Student: A proline sits in a helix of the target, a DUF3467 domain-containing protein, with leucines and alanines around it. What does a 63-residue minibinder need to bind there?

The target sequence is: MAEQKGKQAGDKPQQSGDSPQQPRTIGLGVRLVPTSDSDQPRVANYTALTLAPGMAFIDFGFFEPAMLAALPRVAKEGGKLPESINGRLATRVALSYDTLANLHQQLGNALQGLKGTTKTG

The starting binder is: SAPQYYNTLVIKAIQLAQKYGREEAIKRFKEFAEEFKDEAGVTDEEFKEILEDFLDLLEVLYQ

Folding the sequences together gives this model.
């Protein structure tokens, strides 16, 4: 009686399901483990996307709130705006186009959920 | 919050000005600001004042 696992070709027919629960790959946990360089969230209030061949680069930046608040005041008072404003680059990531597409889907789903939540009020 | 709303509008105005011409940026800015004014908890009077500030900012960005 062996042994047989190999005959388990009774493989899971889960391809037909496209169900979110049934491929056995769901049994594998996925976890991102923080490190000393990534153990604290970084605050960002600005994003910039750059596309290059085969890759996307996302910069996460932060502009000081006090500097942001000053810009409309300067404009209202007839003052001259600086030629540029400077923020801090909190982090930069490089993504394949496939990873970028996955992020787009996740963001779309999240934002739809947020709109539904606020609309129930 | 009103301060977070104000800062978000500054960034939005800059992004729109980098991407569109003046008339289109103003149109899109007004739509964005109005869409989120209730979430920010601002009154109609506060909204009008904020909108004037940002229309001034947008005009200067195109100078």
């Amino acid at each position: 009686m062996a042994e047989q696992k190999g005959k388990q070709a009774g493989d899971k027919p889960q391809q037909s399901g496209d169900s979110p629960q049934q491929p056995r790959t769901i049994g594998l946990g996925v976890r991102l483990v923080p490190t000393s360089d990534s153990d604290q969230p970084r605050v960002a209030n600005y994003t910039a996307l750059t596309l290059a061949p085969g890759m996307a680069f996302i910069d996460f930046g932060f502009f000081e709130p006090a500097m942001l608040a000053a810009l409309p005041r300067v404009a209202k008072e007839g003052g001259k705006l600086p030629e540029s404003i400077n923020g801090r680059l909190a982090t930069r990531v490089a993504l394949s186009y496939d990873t970028l597409a996955n992020l787009h889907q996740q963001l779309g789903n999240a934002l739809q959920g947020l709109k539904g939540t606020t609309k129930t009020g | 919050s009103a301060p977070q709303y104000y800062n978000t509008l500054v960034i939005k105005a800059i992004q729109l000005a980098q991407k569109y011409g003046r008339e289109e940026a103003i149109k899109r800015f007004k739509e964005f600001a109005e869409e989120f004014k209730d979430e920010a908890g601002v009154t109609d009077e506060e909204f009008k004042e904020i909108l004037e500030d940002f229309l001034d900012l947008l005009e200067v960005l195109y100078q």

Tutor: That proline is the target's P72, and binder helices 1 and 3 both lie against it. Every structure and outcome here is computed, so better and worse reflect predictions about the interface, not measured affinities. Each round alters the best binder so far, called the parent.

Student: The first round is V10Q, in helix 1, where the valine rests on target L68, L71 and P72. Is this variant expected to bind less well than the parent?

Tutor: Yes, far weaker binding is predicted. No reliable bound arrangement emerges. The likely reason is that glutamine brings a longer, polar side chain into a nonpolar patch with few hydrogen-bond partners to offer.

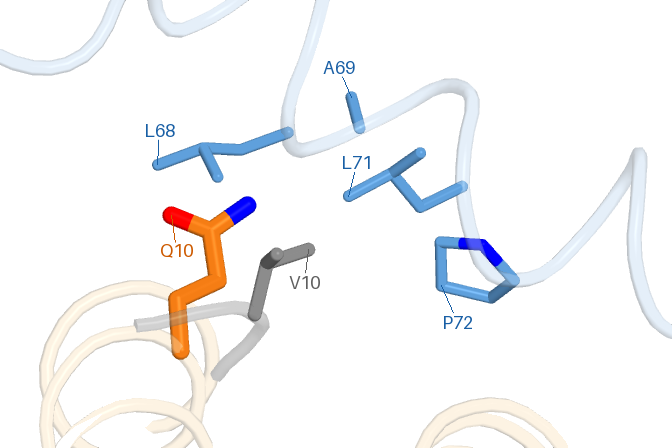
V10Q beside target L68, A69, L71 and P72, with the old side chain gray, the new one orange and target residues blue. Here and below, any dashes link polar atoms that lie close in one sampled model; some don't hold up in repeat predictions, and the text doesn't count them.

Student: Next come N7L, I11H and D53W together. Binder N7 touches target P65 and L68, I11 touches target N45, Y46 and L68, and D53 forms a salt bridge with target K76. Which describes the variant better, stronger or weaker?

Tutor: Weaker, by prediction, and its placement on the target is uncertain. Losing the salt bridge or making position 11 more polar could be responsible, but the three effects cannot be separated.

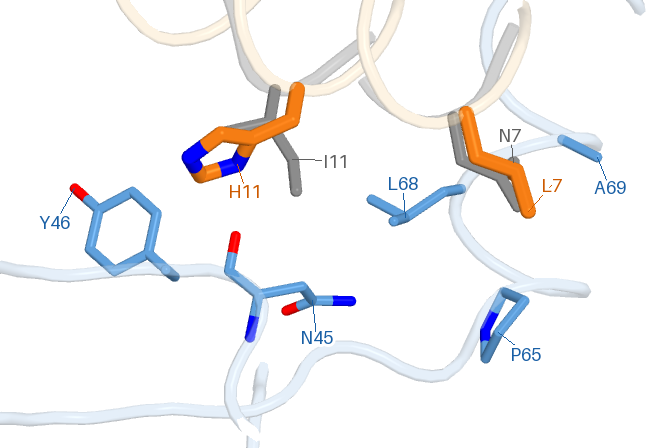
N7L and I11H laid onto the parent's pose, near target N45, Y46, P65 and L68.

Student: Binder L61, in helix 3, touches L81 in a target loop. With L61W, would you call the result stronger or weaker?

Tutor: Much weaker in the prediction, which finds no convincing complex. Tryptophan is hydrophobic too, so I suspect its large, rigid ring does not fit the space that leucine occupies.

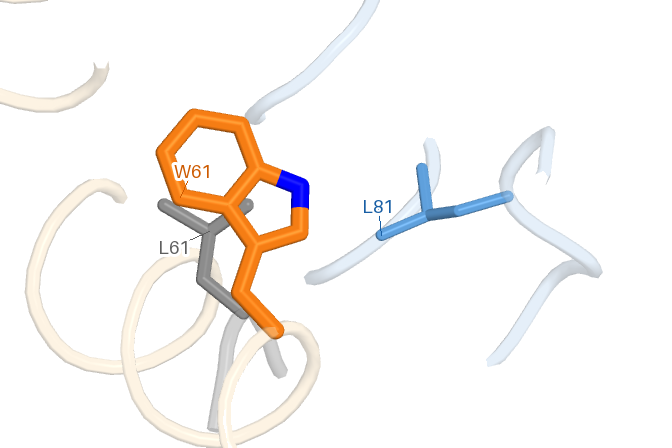
L61W beside target L81.

Student: Binder I11 lies against target N45, Y46 and L68, D56 grazes target A75 and K76, and V60 meets target A75 and L81. Explain what I11M, D56L and V60R together do to binding.

Tutor: They leave predicted binding about unchanged, so the parent stays. M11 adds target F63, while L56 still only grazes its neighbors. R60 keeps L81, gives up A75 and hydrogen-bonds to the backbone of target G79. Elsewhere, binder N7 loses L68 and binder L61 loses L81, so gains and losses may cancel.

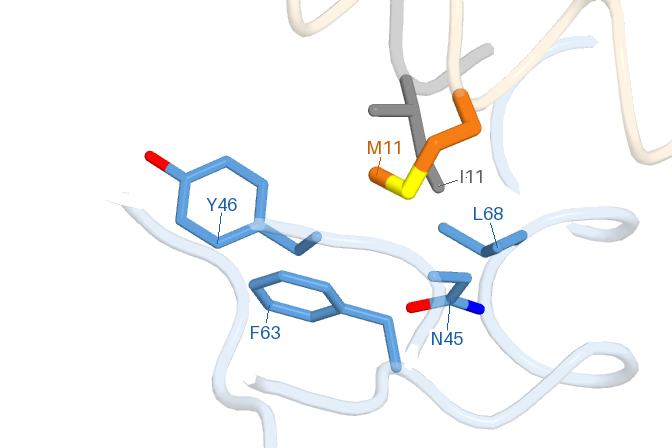
I11M among target N45, Y46, F63 and L68.

Student: Now I11T comes with I14N and L57F. Besides I11's contacts, binder I14 brushes target L71 and I85, and L57 sits on target L71, P72 and A75. How well does this variant bind?

Tutor: Probably far less well, since the prediction cannot place it with confidence. Two isoleucines become polar and a leucine becomes bulkier. Either lost hydrophobic surface or crowding could explain it.

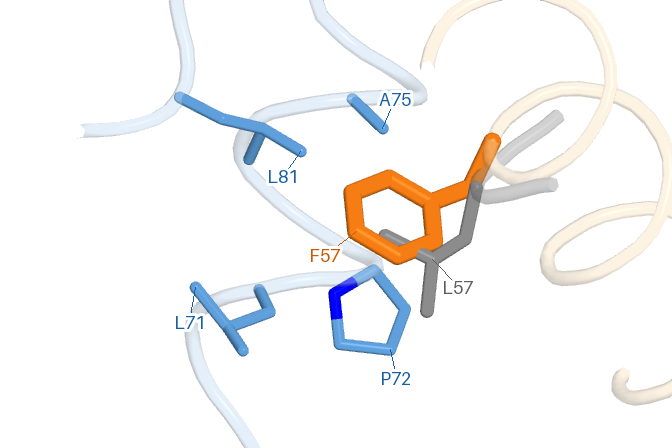
L57F laid onto the parent's pose, near target L71, P72, A75 and L81.

Student: I need a binder at least as good as the parent. Does L57D alone, replacing that leucine on target L71, P72 and A75, clear the bar?

Tutor: No, it is predicted to fall far short, with no dependable binding geometry. Burying a carboxylate against nonpolar side chains strips away its water with little in return, which probably accounts for the loss.

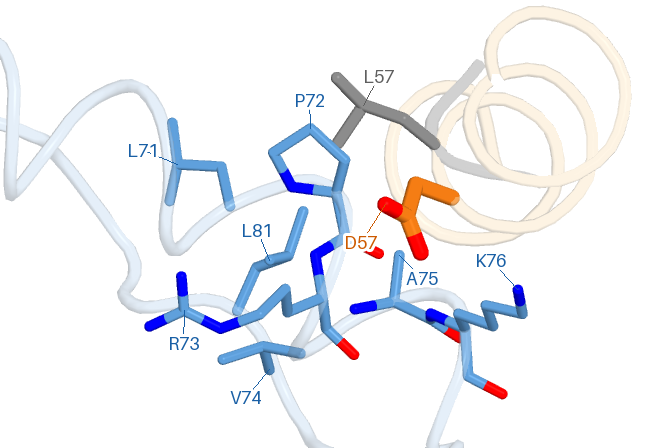
L57D laid onto the parent's pose, with target L71, P72, A75 and L81 among its neighbors.

Student: Binder F36, in helix 2, has no steady contact with the target. Is the F36W variant expected to bind less well than the parent?

Tutor: No, far better binding is predicted. W36 rests against target L111 and K115, so the larger ring seems to reach an additional helical patch. Binder E35 also meets K115, and binder Q15 gains a hydrogen bond to the backbone of target T47. This variant becomes the parent.

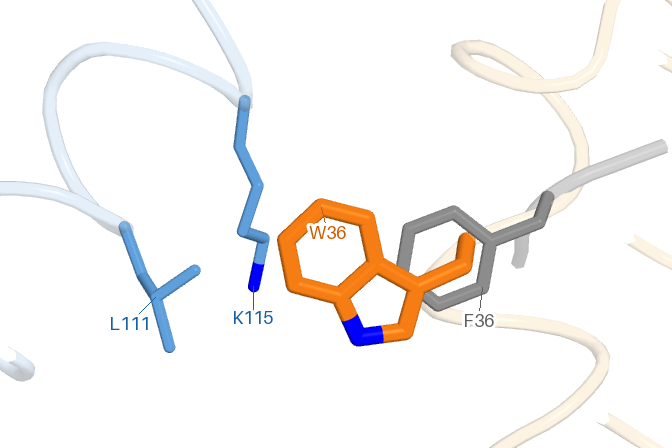
F36W beside target L111 and K115.

Student: In this parent, Y6 of helix 1 leans on target P72. Is the Y6Q variant better described as stronger or weaker?

Tutor: Far weaker, as modelled. Q6 only skims target A69. Binder D53 gains packing against K76, but binder L57 loses P72, and the new contacts of binder Q15 and E35 disappear. In this parent, the ring may help hold the binder in position.

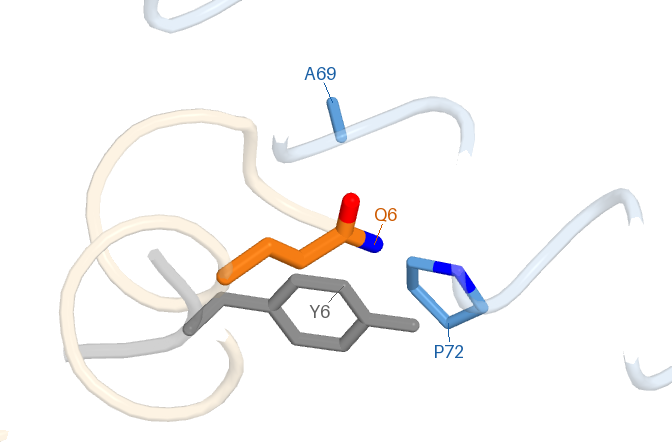
Y6Q near target A69 and P72.

Student: Binder E39, in helix 2, lightly touches target L114 and K115. If E39N were made, would you call the result stronger or weaker?

Tutor: Neither; predicted binding is comparable, and the substitution is not kept. N39 just brushes target T118. Exchanging one loosely engaged polar side chain for another apparently matters little.

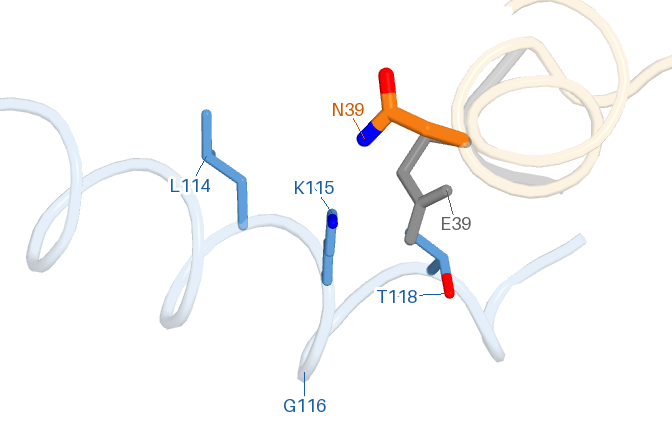
E39N near target L114, K115, G116 and T118.

Student: Explain what V10Y, W36M and E39Y do together. Binder V10 sits on target L68, L71 and P72, W36 on target L111 and K115, and E39 at the edge of target L114 and K115.

Tutor: They are predicted to impair binding severely, leaving no trustworthy complex. Tyrosine may be too large for the valine's place, and methionine may not replace the tryptophan's broad surface, but no single substitution can be blamed.

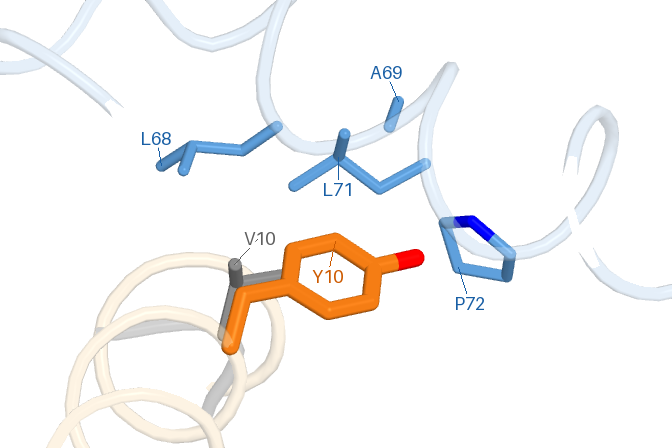
V10Y beside target L68, A69, L71 and P72.

Student: Binder N7 contacts target L68 in the parent. After N7G, how well does the binder bind?

Tutor: Probably much less well; the computation settles on no clear bound position. Glycine removes the side chain and makes the backbone more flexible, so it may cost both the contact and some stability in helix 1.

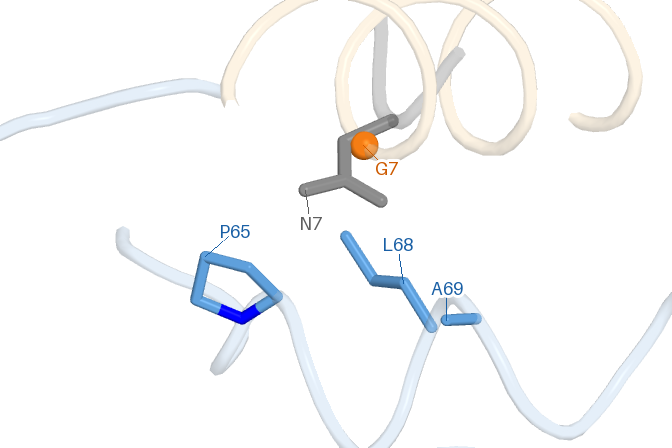
N7G near target P65, L68 and A69.

Student: Binder F54, in helix 3, touches target P72. If I need something at least as good as the parent, does F54L qualify?

Tutor: Yes, it is predicted to match the parent, though it does not replace it. L54 still touches P72, while binder V10 loses L71 and binder E35 loses K115. An aromatic ring seems unnecessary here.

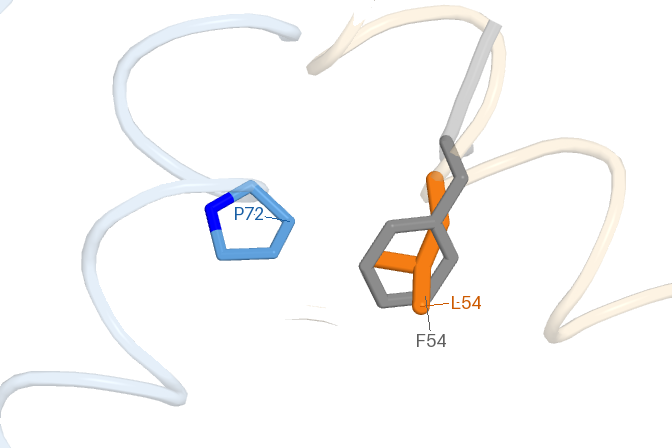
F54L beside target P72.

Student: Back at binder N7, against target L68, is the N7I variant expected to bind less well than the parent?

Tutor: No, comparable binding is predicted, and the parent keeps its asparagine. I7 touches target P65, L68 and A69. A nonpolar side chain of similar size appears to fit, although its extra contacts bring no clear gain.

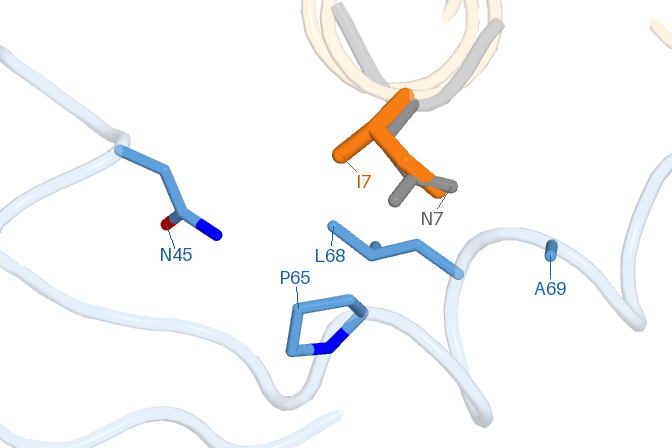
N7I among target N45, P65, L68 and A69.

Student: And with N7F replacing the same asparagine on target L68, which description fits, stronger or weaker?

Tutor: Much weaker, according to the prediction, with no well-defined complex. Since glycine also fares badly and isoleucine is tolerated, I infer that this position suits a medium-sized side chain and that the ring crowds it.

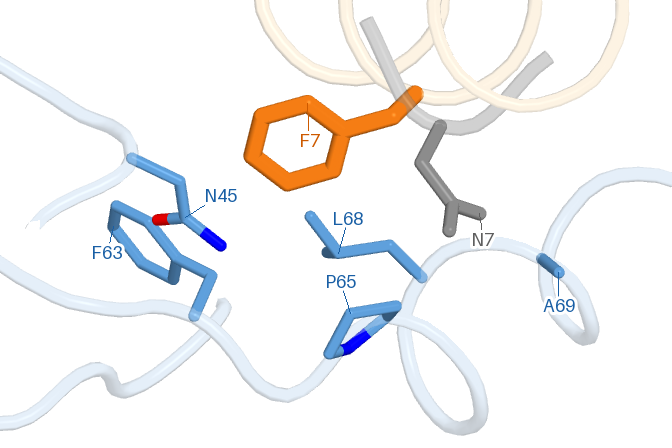
N7F among target N45, F63, P65, L68 and A69.

Student: The next round combines E39I, F54V and D56I. Binder E39 grazes target L114 and K115, F54 rests on target P72, and D56 grazes target A75 and K76. Would you call the result stronger or weaker?

Tutor: Far stronger, by prediction, and it becomes the parent. I39 settles against L114 and I56 against A75 and K76. V54 has no steady contact, and binder V10 loses L71. Replacing two marginal acidic residues with hydrophobic ones plausibly widens the interface, though none of the three substitutions is tested alone.

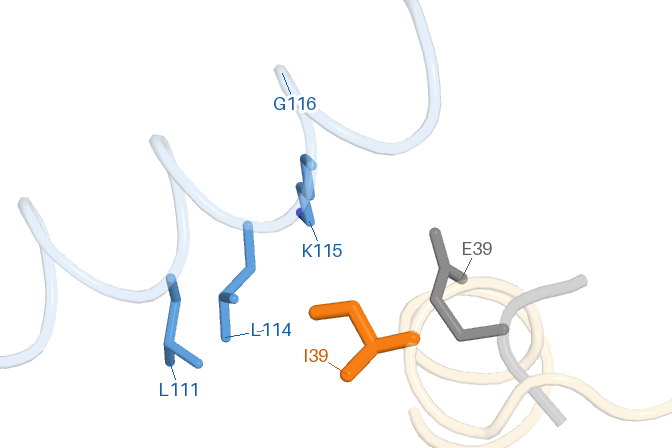
E39I near target L111, L114, K115 and G116.

Student: Binder Y6 now touches target P72, V10 touches target L68 and P72, and Q15 lies on target Y46 while hydrogen-bonding to the T47 backbone. Explain what Y6L, V10R and Q15W do to binding.

Tutor: They sharply impair modelled binding. L6 has no steady contact, R10 meets L68 and A69 but not P72, and W15 keeps Y46 without the hydrogen bond. Binder I11 and I14 gain target F63 and I85, respectively, but binder N7 loses L68, I56 loses A75 and D53 loses its salt bridge. A long, charged arginine may shift the whole interface, though the other substitutions could contribute.

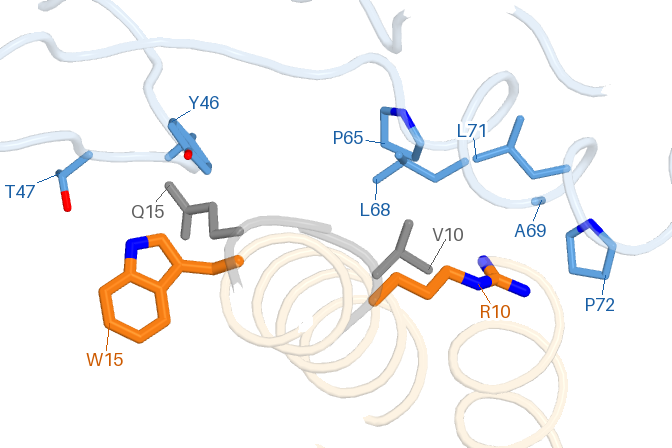
V10R and Q15W near target Y46, T47, L68, A69 and P72.

Student: Binder L57 contacts target L71, P72, A75 and L81 in this parent. How well does the binder do after L57A?

Tutor: Probably far worse, and no credible bound structure is predicted. Alanine suits a helix, so the likelier trouble is a gap where leucine fills the space between the target's helix and loop.

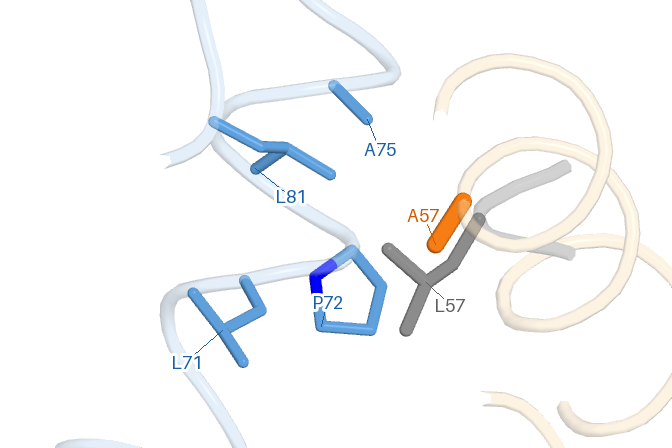
L57A beside target L71, P72, A75 and L81.

Student: Y6Q comes up again, with the tyrosine still resting on target P72. I need binding at least as good as the present parent's. Does it clear that bar?

Tutor: Yes, it is predicted to surpass it, and the substitution is kept. Q6 only brushes A69 and P72. Binder N7 trades packing against P65 for hydrogen bonds to the backbone of target P65 and A69, and binder V10 regains L71. The same substitution was very harmful earlier, so its effect depends on the changes at 39, 54 and 56. Perhaps they steady the binder enough for helix 1 to resettle without the ring.

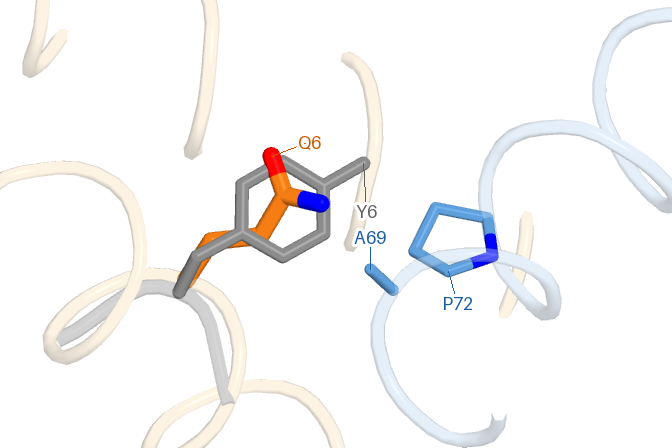
Y6Q in the later parent, near target A69 and P72.

Student: Which design is best overall?

Tutor: The one carrying Y6Q, F36W, E39I, F54V and D56I. Its interface is predicted with confidence, and it is expected to bind far better than the start.

Its sequence is: SAPQYQNTLVIKAIQLAQKYGREEAIKRFKEFAEEWKDIAGVTDEEFKEILEDVLILLEVLYQ

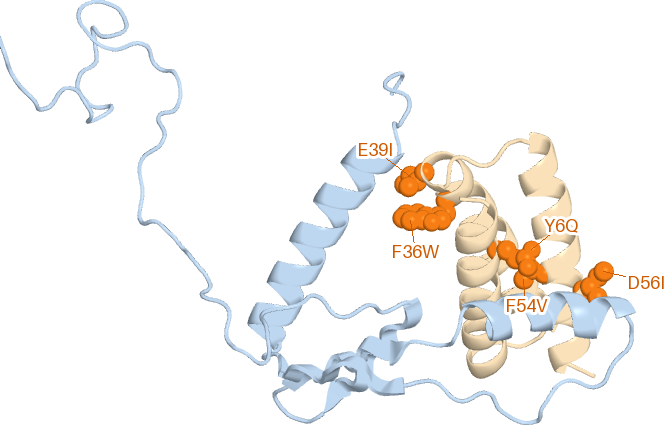
The whole final complex, with the target pale blue, the binder pale orange and side chains that differ from the start as orange spheres.

Student: So what does this target want from a binder?

Tutor: The predictions favor a closely fitted aliphatic center, with binder V10 and L57 covering the patch formed by target L68, L71, P72 and A75. They favor tryptophan at 36, reaching target L111, and, as part of a set with V54, isoleucines at 39 and 56, facing target L114 and A75.

Around these, the favored design keeps a medium-sized residue at 7, I11 and Q15 against the target strand bearing Y46, V60 on target L81, and E35 and D53 paired with target K115 and K76. Glutamine at 6 is favored only once positions 39, 54 and 56 have changed. The predictions argue against long or polar residues at 10, charge or a small side chain at 57, glycine or phenylalanine at 7, and tryptophan at 61.